Researcher: The surface this antibody Fv covers on the PRD domain of Staphylococcus aureus GlcT spans several helices and a connecting loop.

The target sequence is IADDNVLQVIIDSLNFISNTAMNVDSKQLVVSLTDHIIFAYKRLKQNQVISNPFVMETMQLYSDAYHIAKQVIDQLNAALDVHFPEDEIGFIALHIASNTEDLSM

The starting design is VH: EVQLVQSGAEVKKPGSSVKVSCKASGGAFKNYMYSWVRQAPGQGLEWMGAILPVLDKANYAQKFQGRVTITADESTSTAYMELSSLRSEDTAVYYCARSSISSIVLEYWGQGTLVTVSS VL: NFMLTQPHSVSESPGKTVTISCTRSSGSIGRNPVQWYQQRPGSAPTTVIYEDDERASGVPDRFSGSIDSSSNSASLTISGLKTEDEADYYCQSLDSTSGTLVFGGGTKLTVL

Co-folded model of the target and the binder:
Amino acid sequence: IADDNVLQVIIDSLNFISNTAMNVDSKQLVVSLTDHIIFAYKRLKQNQVISNPFVMETMQLYSDAYHIAKQVIDQLNAALDVHFPEDEIGFIALHIASNTEDLSM
Amino acid sequence: EVQLVQSGAEVKKPGSSVKVSCKASGGAFKNYMYSWVRQAPGQGLEWMGAILPVLDKANYAQKFQGRVTITADESTSTAYMELSSLRSEDTAVYYCARSSISSIVLEYWGQGTLVTVSS
Amino acid sequence: NFMLTQPHSVSESPGKTVTISCTRSSGSIGRNPVQWYQQRPGSAPTTVIYEDDERASGVPDRFSGSIDSSSNSASLTISGLKTEDEADYYCQSLDSTSGTLVFGGGTKLTVL
């Protein structure tokens, strides 16, 4: 499904997230986000889409995760020479948010 | 080891409501999306909607909009589907299914809950 | 809004090959990934193929999925047919305009 170059780009993105996001469970995030990006890249190369109906809600509730995800998408686009649709920002943000410990007291 | 265990069979009168539960184990509840799919006797699979617990937000098939409510309780790792204004054609087996937060693959399925609507 | 149309039933002898079609009524079949599920009587469905052509864990390589843009259809192919393959099979895809899942009507496979 993925060659070594794509895997290295994914690893770089995961490291970026780990260094930027607070209190993320890196082990679970590695598994879920690597799988997502591999198939997102395959879909993009095949001109396929999956839609994310929750982009607005994600931006509103998890704005920090959304901003990190946007940076990740910019990095992926540059490194892989592609243009991921905006819905992918929302999906990456959801993966970050779902793997972040809740610090509220 | 992923398990989705659903509540037991129900017999309901027309006009009433039913609420089916789906208790998940095998991973953090918040990391996944939970769909509800029904199957009338001798018929095919019909997607009703799904919930994303991390957002506490559900998306519904147009056919069920206004009659179905899908909710989640993270503290008990349980998803719920409530169908109101029941009719005889709502007699079906109701399944919950789990997918990755960003996937359309229903990877794990509950055992199903038979709901019978009869007068 | 689109429909996925499957033949109501197919049958074939053990050891042979069967193909189950899944035709999309509007928009391109290749636009959204297609999944295939197997359901035995009295049981919940299980995944066989996902993302058009990926086999789920534990699924034998005699099961394969493919897309045909010219007929606007997806296909599930089962070679070396075994009696245990007798089941109902459903295709499923995404209506990306609404974010909702669409199932085909299902195909009953009989192994004679």

Modeller: The heavy chain lies over target F54, Y62, L94 and H95, while the light chain meets target F39, K42, R43 and the loop from N47 to S51. All structures and outcomes here are computed, not measured. Numbering is sequential along each chain. Binder residues are marked heavy or light, and the rest are the target's.

Researcher: Light R31 hydrogen-bonds to N47, rests against V49 and pairs with its backbone. What does light R31K do?

Modeller: It ranks about level, so the start remains the current lead. Lysine keeps the V49 contacts but drops the bonds to N47, which suggests those are dispensable.

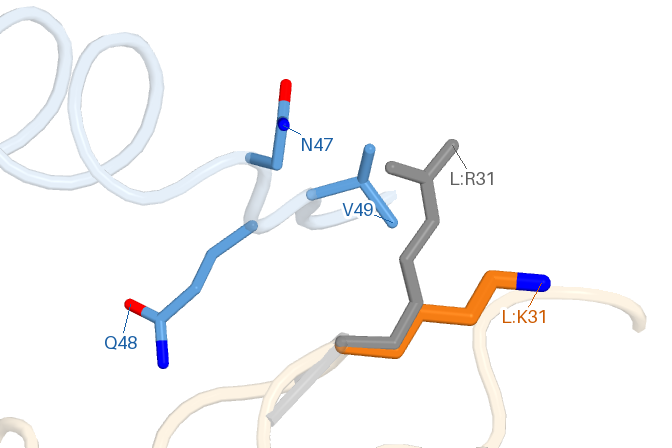
Light R31K is shown near target N47, Q48 and V49, with the old side chain gray, the new one orange and target residues blue. Only one of the repeated predictions is pictured each time, with dashes for its possible hydrogen bonds; only those that persist from model to model count as bonds in the text.

Researcher: And light R31L, replacing that same arginine beside N47 and V49?

Modeller: The prediction hardly moves. Leucine also holds V49, so backbone pairing and packing probably matter more here than charge.

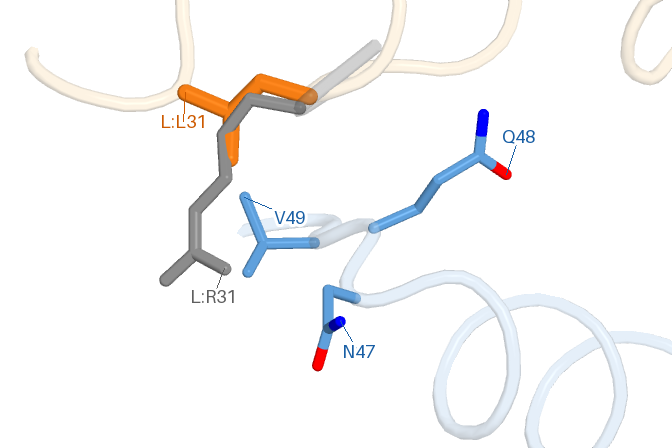
Light R31L is shown with target N47, Q48 and V49.

Researcher: In CDR-L2, light D52 hydrogen-bonds to Q48. How does light D52N fare?

Modeller: It ranks lower. Asparagine only grazes Q46 and Q48, and heavy I101 loses contact with H95, though neither change is established as the cause.

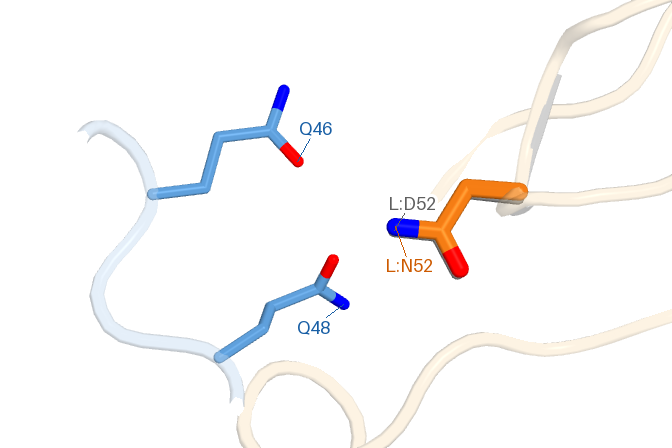
Light D52N appears beside target Q46 and Q48.

Researcher: Heavy V54 in CDR-H2 touches Y62 and S98, and its backbone bonds to Y62. What about heavy V54W?

Modeller: It comes out even. Tryptophan spreads over Y62, L94, A97 and S98, but the backbone bond goes, as does packing by heavy S102. Gains and losses may cancel.

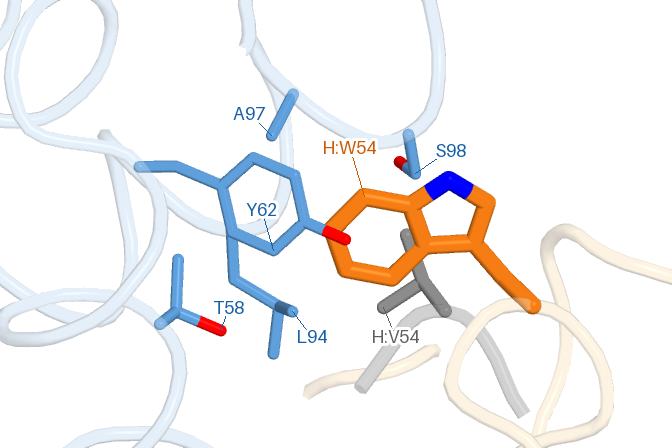
Heavy V54W is drawn among target Y62, L94, A97 and S98.

Researcher: Light N32 bonds to the V49 backbone, and framework residue light Y50 leans on F39. What of light N32F + light Y50M?

Modeller: The pair leaves the ranking much as it was. Phenylalanine trades the bond for packing against V49, and methionine has no lasting contact. Their separate effects are unknown.

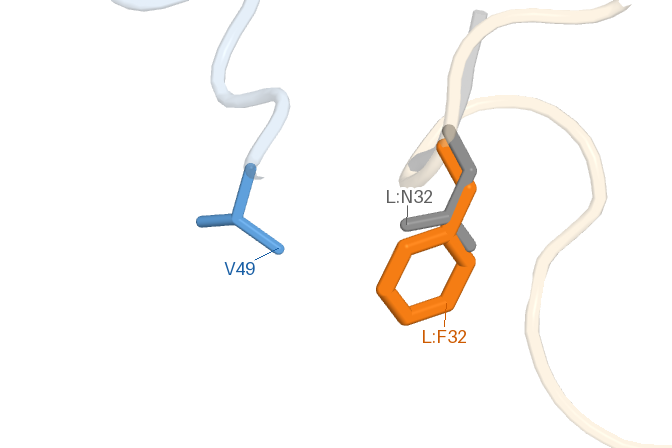
Light N32F is shown beside target V49.

Researcher: Heavy L55 sits against F54, E57, Y62 and L94. What happens with heavy L55I?

Modeller: The calculation has no clear preference. Isoleucine keeps F54 and Y62 and exchanges the others for L61, so this largely hydrophobic patch seems to accept either shape.

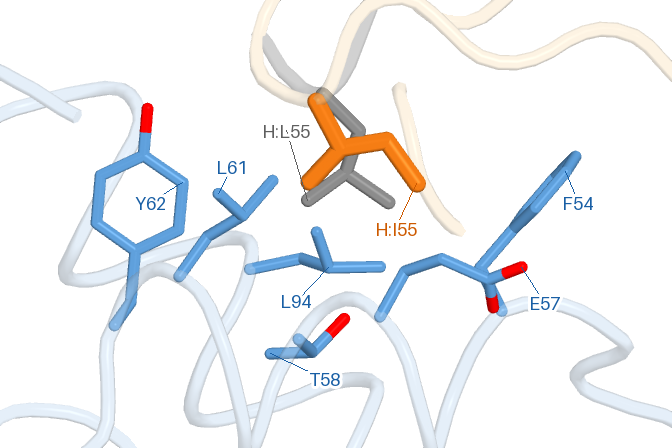
Heavy L55I appears with target F54, E57, L61, Y62 and L94.

Researcher: Heavy S100 in CDR-H3 just brushes H95. How does heavy S100D compare?

Modeller: It is probably disfavored by the calculation. Aspartate finds no stable target partner, and an unpaired charge near the interface may be costly to shield from water.

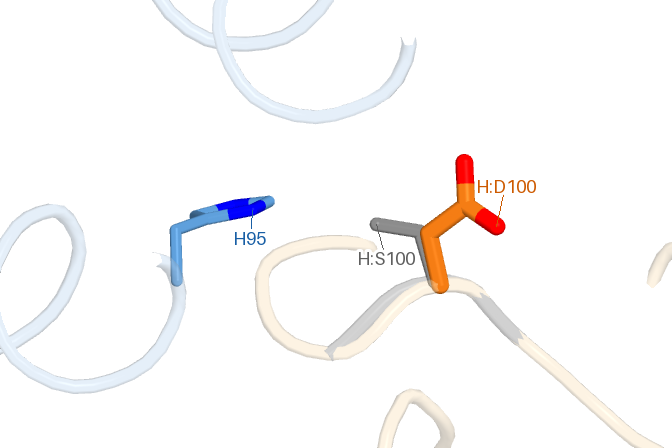
Heavy S100D is shown near target H95.

Researcher: Light D52L returns to the aspartate that bonds to Q48. What is the result?

Modeller: It roughly ties with the current lead. Leucine, like asparagine, is uncharged and only skims Q46 and Q48. Losing the bond or the charge therefore cannot alone explain why asparagine falls behind.

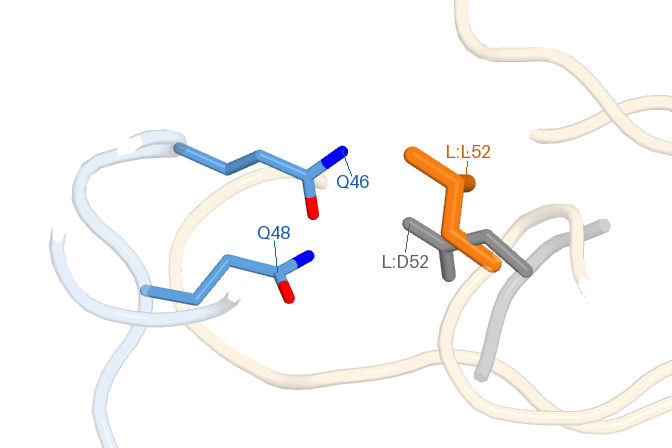
Light D52L appears beside target Q46 and Q48.

Researcher: Light G30 bonds to Q48 through its backbone. Does light G30T matter?

Modeller: Not appreciably, in the prediction. Threonine keeps that bond, which apparently does not require glycine, although light S96 loses its bond to S51.

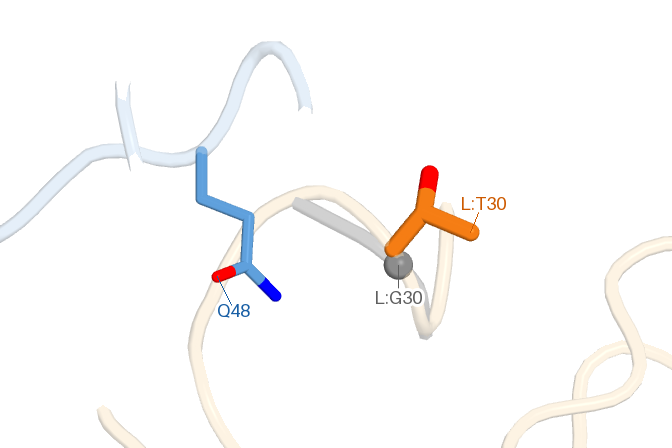
Light G30T is drawn with target Q48.

Researcher: Heavy I101 lies against target L94 and H95. What about heavy I101L?

Modeller: This step is neutral in the ranking. Leucine covers the same residues, so a similarly sized hydrophobic side chain appears sufficient.

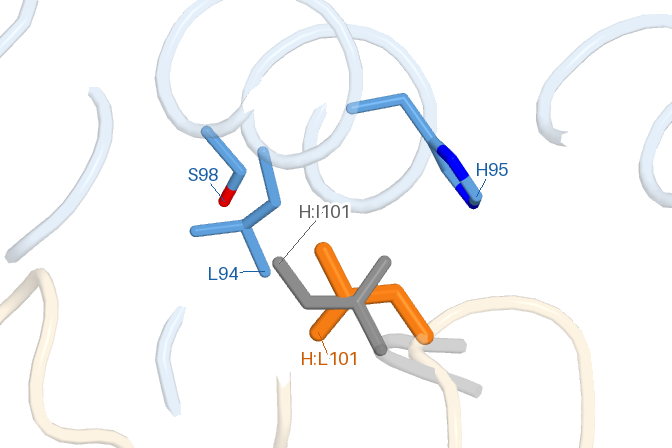
Heavy I101L is shown with target L94, H95 and S98.

Researcher: Heavy S102 hydrogen-bonds to H36 and H95 and nestles against H36 and F91. How does heavy S102Y do?

Modeller: The modelled interface deteriorates sharply. Tyrosine gives up the histidines, bonds to N52 and touches F54, F91 and L94, while heavy L52 loses F54 and L94. The ring likely cannot fit the small polar site and intrudes on its neighbor's patch.

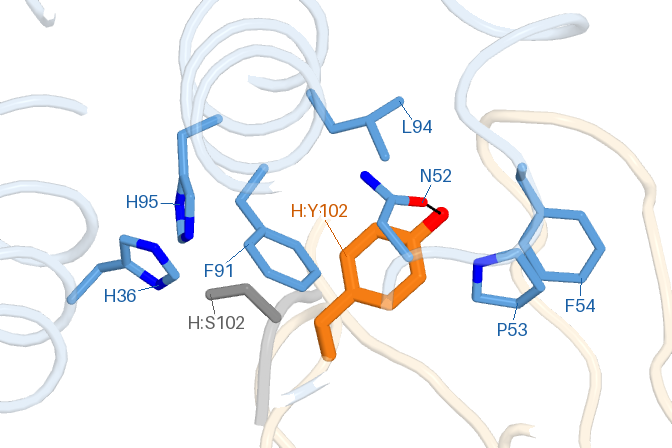
Heavy S102Y appears among target H36, N52, F54, F91, L94 and H95.

Researcher: In CDR-L3, the backbone of light S96 bonds to S51. What does light S96L give?

Modeller: It comes out behind in the prediction. Leucine contacts V49, I50 and S51, but the bond disappears. The bulk may shift the loop in a way the added packing does not repay.

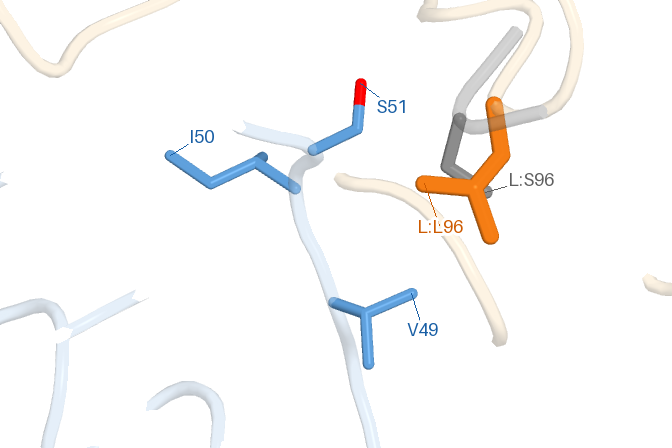
Light S96L is drawn with target V49, I50 and S51.

Researcher: Heavy K57 rests on F54, and light G99 hardly reaches S51. What of heavy K57M + light G99H?

Modeller: The modelled interface improves, and this becomes the current lead. Methionine lies against F54 and E57, while histidine bonds to S51 and packs with it and P53. Nonpolar contact beside F54 and a polar partner for S51 could each help, but neither mutation is tested alone.

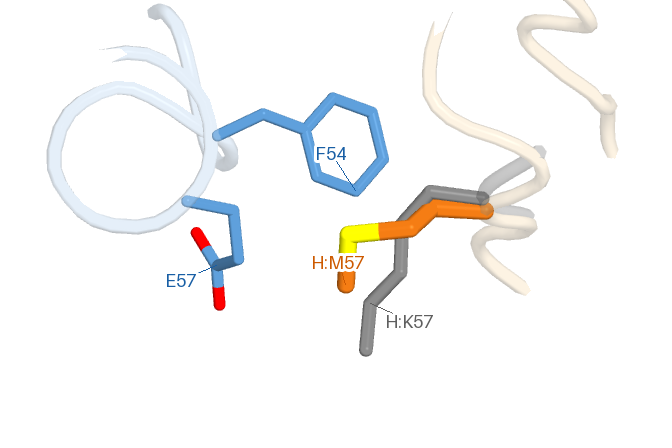
Heavy K57M is shown beside target F54 and E57.

Researcher: In that lead, heavy N59 makes only glancing contact with F54. And heavy N59E?

Modeller: It ranks about the same and is not kept. Glutamate packs against P53 and F54, perhaps offset by lost contacts at heavy K30 and light S96.

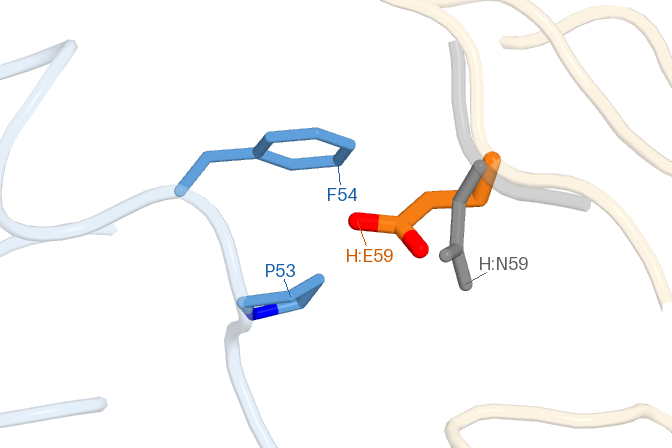
Heavy N59E appears with target P53 and F54.

Researcher: Heavy K30 in CDR-H1 now touches S98 and bonds to the T100 backbone. What does heavy K30N do?

Modeller: The prediction is essentially unchanged, so lysine stays. Asparagine scarcely reaches S98, suggesting those contacts add little or are balanced by a new bond from heavy N31 to Q28.

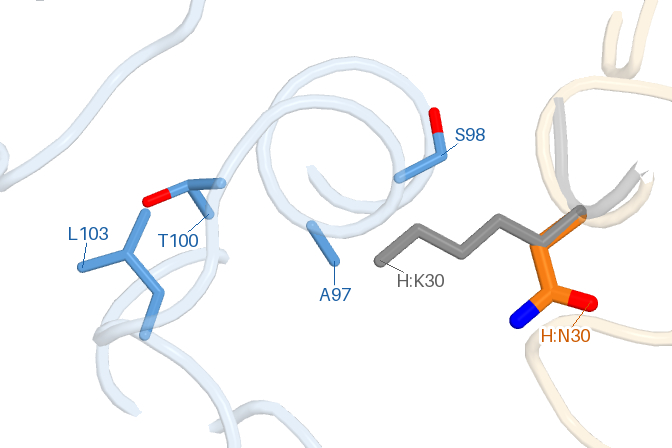
Heavy K30N is drawn near target A97, S98, T100 and L103.

Researcher: Light L94 in CDR-L3 packs against I50. How does light L94Q fare?

Modeller: It is favored by the calculation and joins the current lead. Glutamine keeps I50 and hydrogen-bonds to both the backbone and side chain of S51. It probably suits this spot because its stem can pack while its amide satisfies the loop's polar groups.

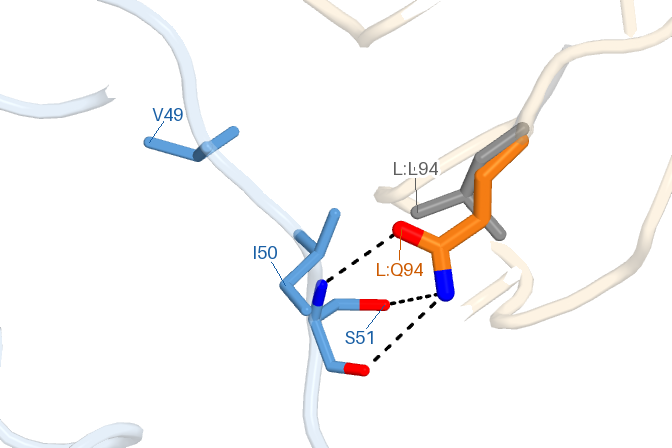
Light L94Q is shown with target V49, I50 and S51.

Researcher: Light R31 still engages N47 and V49. What does light R31K do in this background?

Modeller: It comes out level, and arginine is retained. Lysine again holds V49 without N47, consistent with the N47 bonds contributing little.

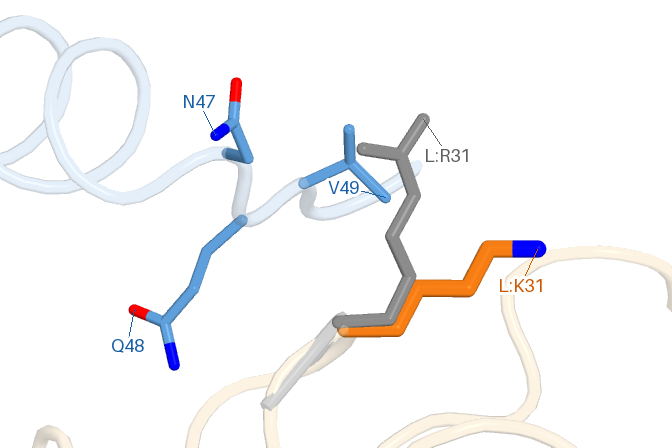
Light R31K appears beside target N47, Q48 and V49.

Researcher: Heavy M33 in CDR-H1 has no persistent target contact. What about heavy M33K?

Modeller: It ranks higher and is carried forward. Lysine has no persistent contact either, and heavy N31, heavy L52 and heavy L55 each lose some contact, so the interface does not explain the gain.

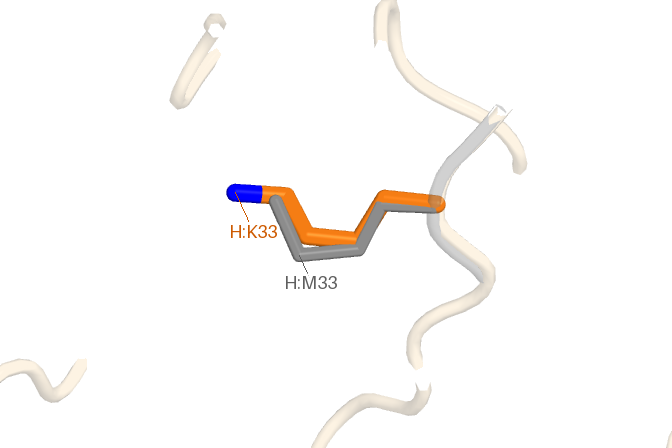
Heavy M33K is shown with no target residue near enough to draw.

Researcher: Which design is best overall?

Modeller: The one with heavy M33K + heavy K57M + light L94Q + light G99H. It ranks far above the start, and its interface is predicted with confidence.

Its sequence is VH: EVQLVQSGAEVKKPGSSVKVSCKASGGAFKNYKYSWVRQAPGQGLEWMGAILPVLDMANYAQKFQGRVTITADESTSTAYMELSSLRSEDTAVYYCARSSISSIVLEYWGQGTLVTVSS VL: NFMLTQPHSVSESPGKTVTISCTRSSGSIGRNPVQWYQQRPGSAPTTVIYEDDERASGVPDRFSGSIDSSSNSASLTISGLKTEDEADYYCQSQDSTSHTLVFGGGTKLTVL

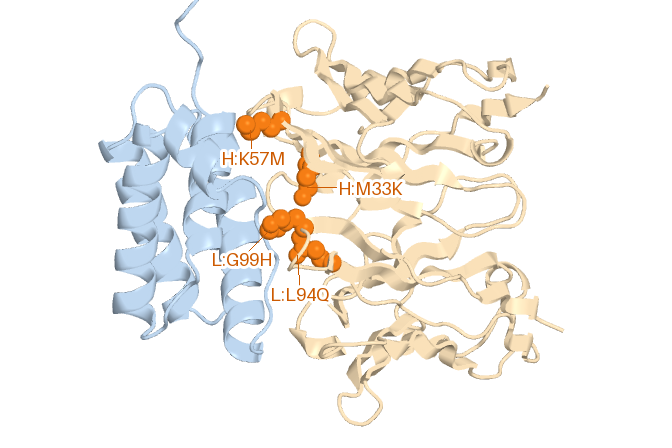
The whole final complex has the target in pale blue, the binder in pale orange and the side chains that differ from the start as orange spheres.

Researcher: What does this target want from a binder?

Modeller: The predictions favor hydrophobic cover over F54, Y62 and L94, supplied by heavy positions 52, 54, 55, 57 and 101, with a small polar residue at heavy 102 for H36 and H95. The best model also keeps acidic light E51, light D53 and light E54 against R43 and K42, though no step tests them.

Along the target loop, they favor backbone hydrogen bonds from light 30, 31 and 96, with some side-chain freedom at the first two, and glutamine at light 94 to touch I50 while bonding to S51. Histidine at light 99 and methionine at heavy 57 are favored as a pair, and lysine at heavy 33 for reasons that remain unclear.

They argue against tyrosine at heavy 102 above all, and also against leucine at light 96, asparagine at light 52 and probably aspartate at heavy 100. Extra bulk that replaces hydrogen bonds with packing brings no predicted gain in binding here.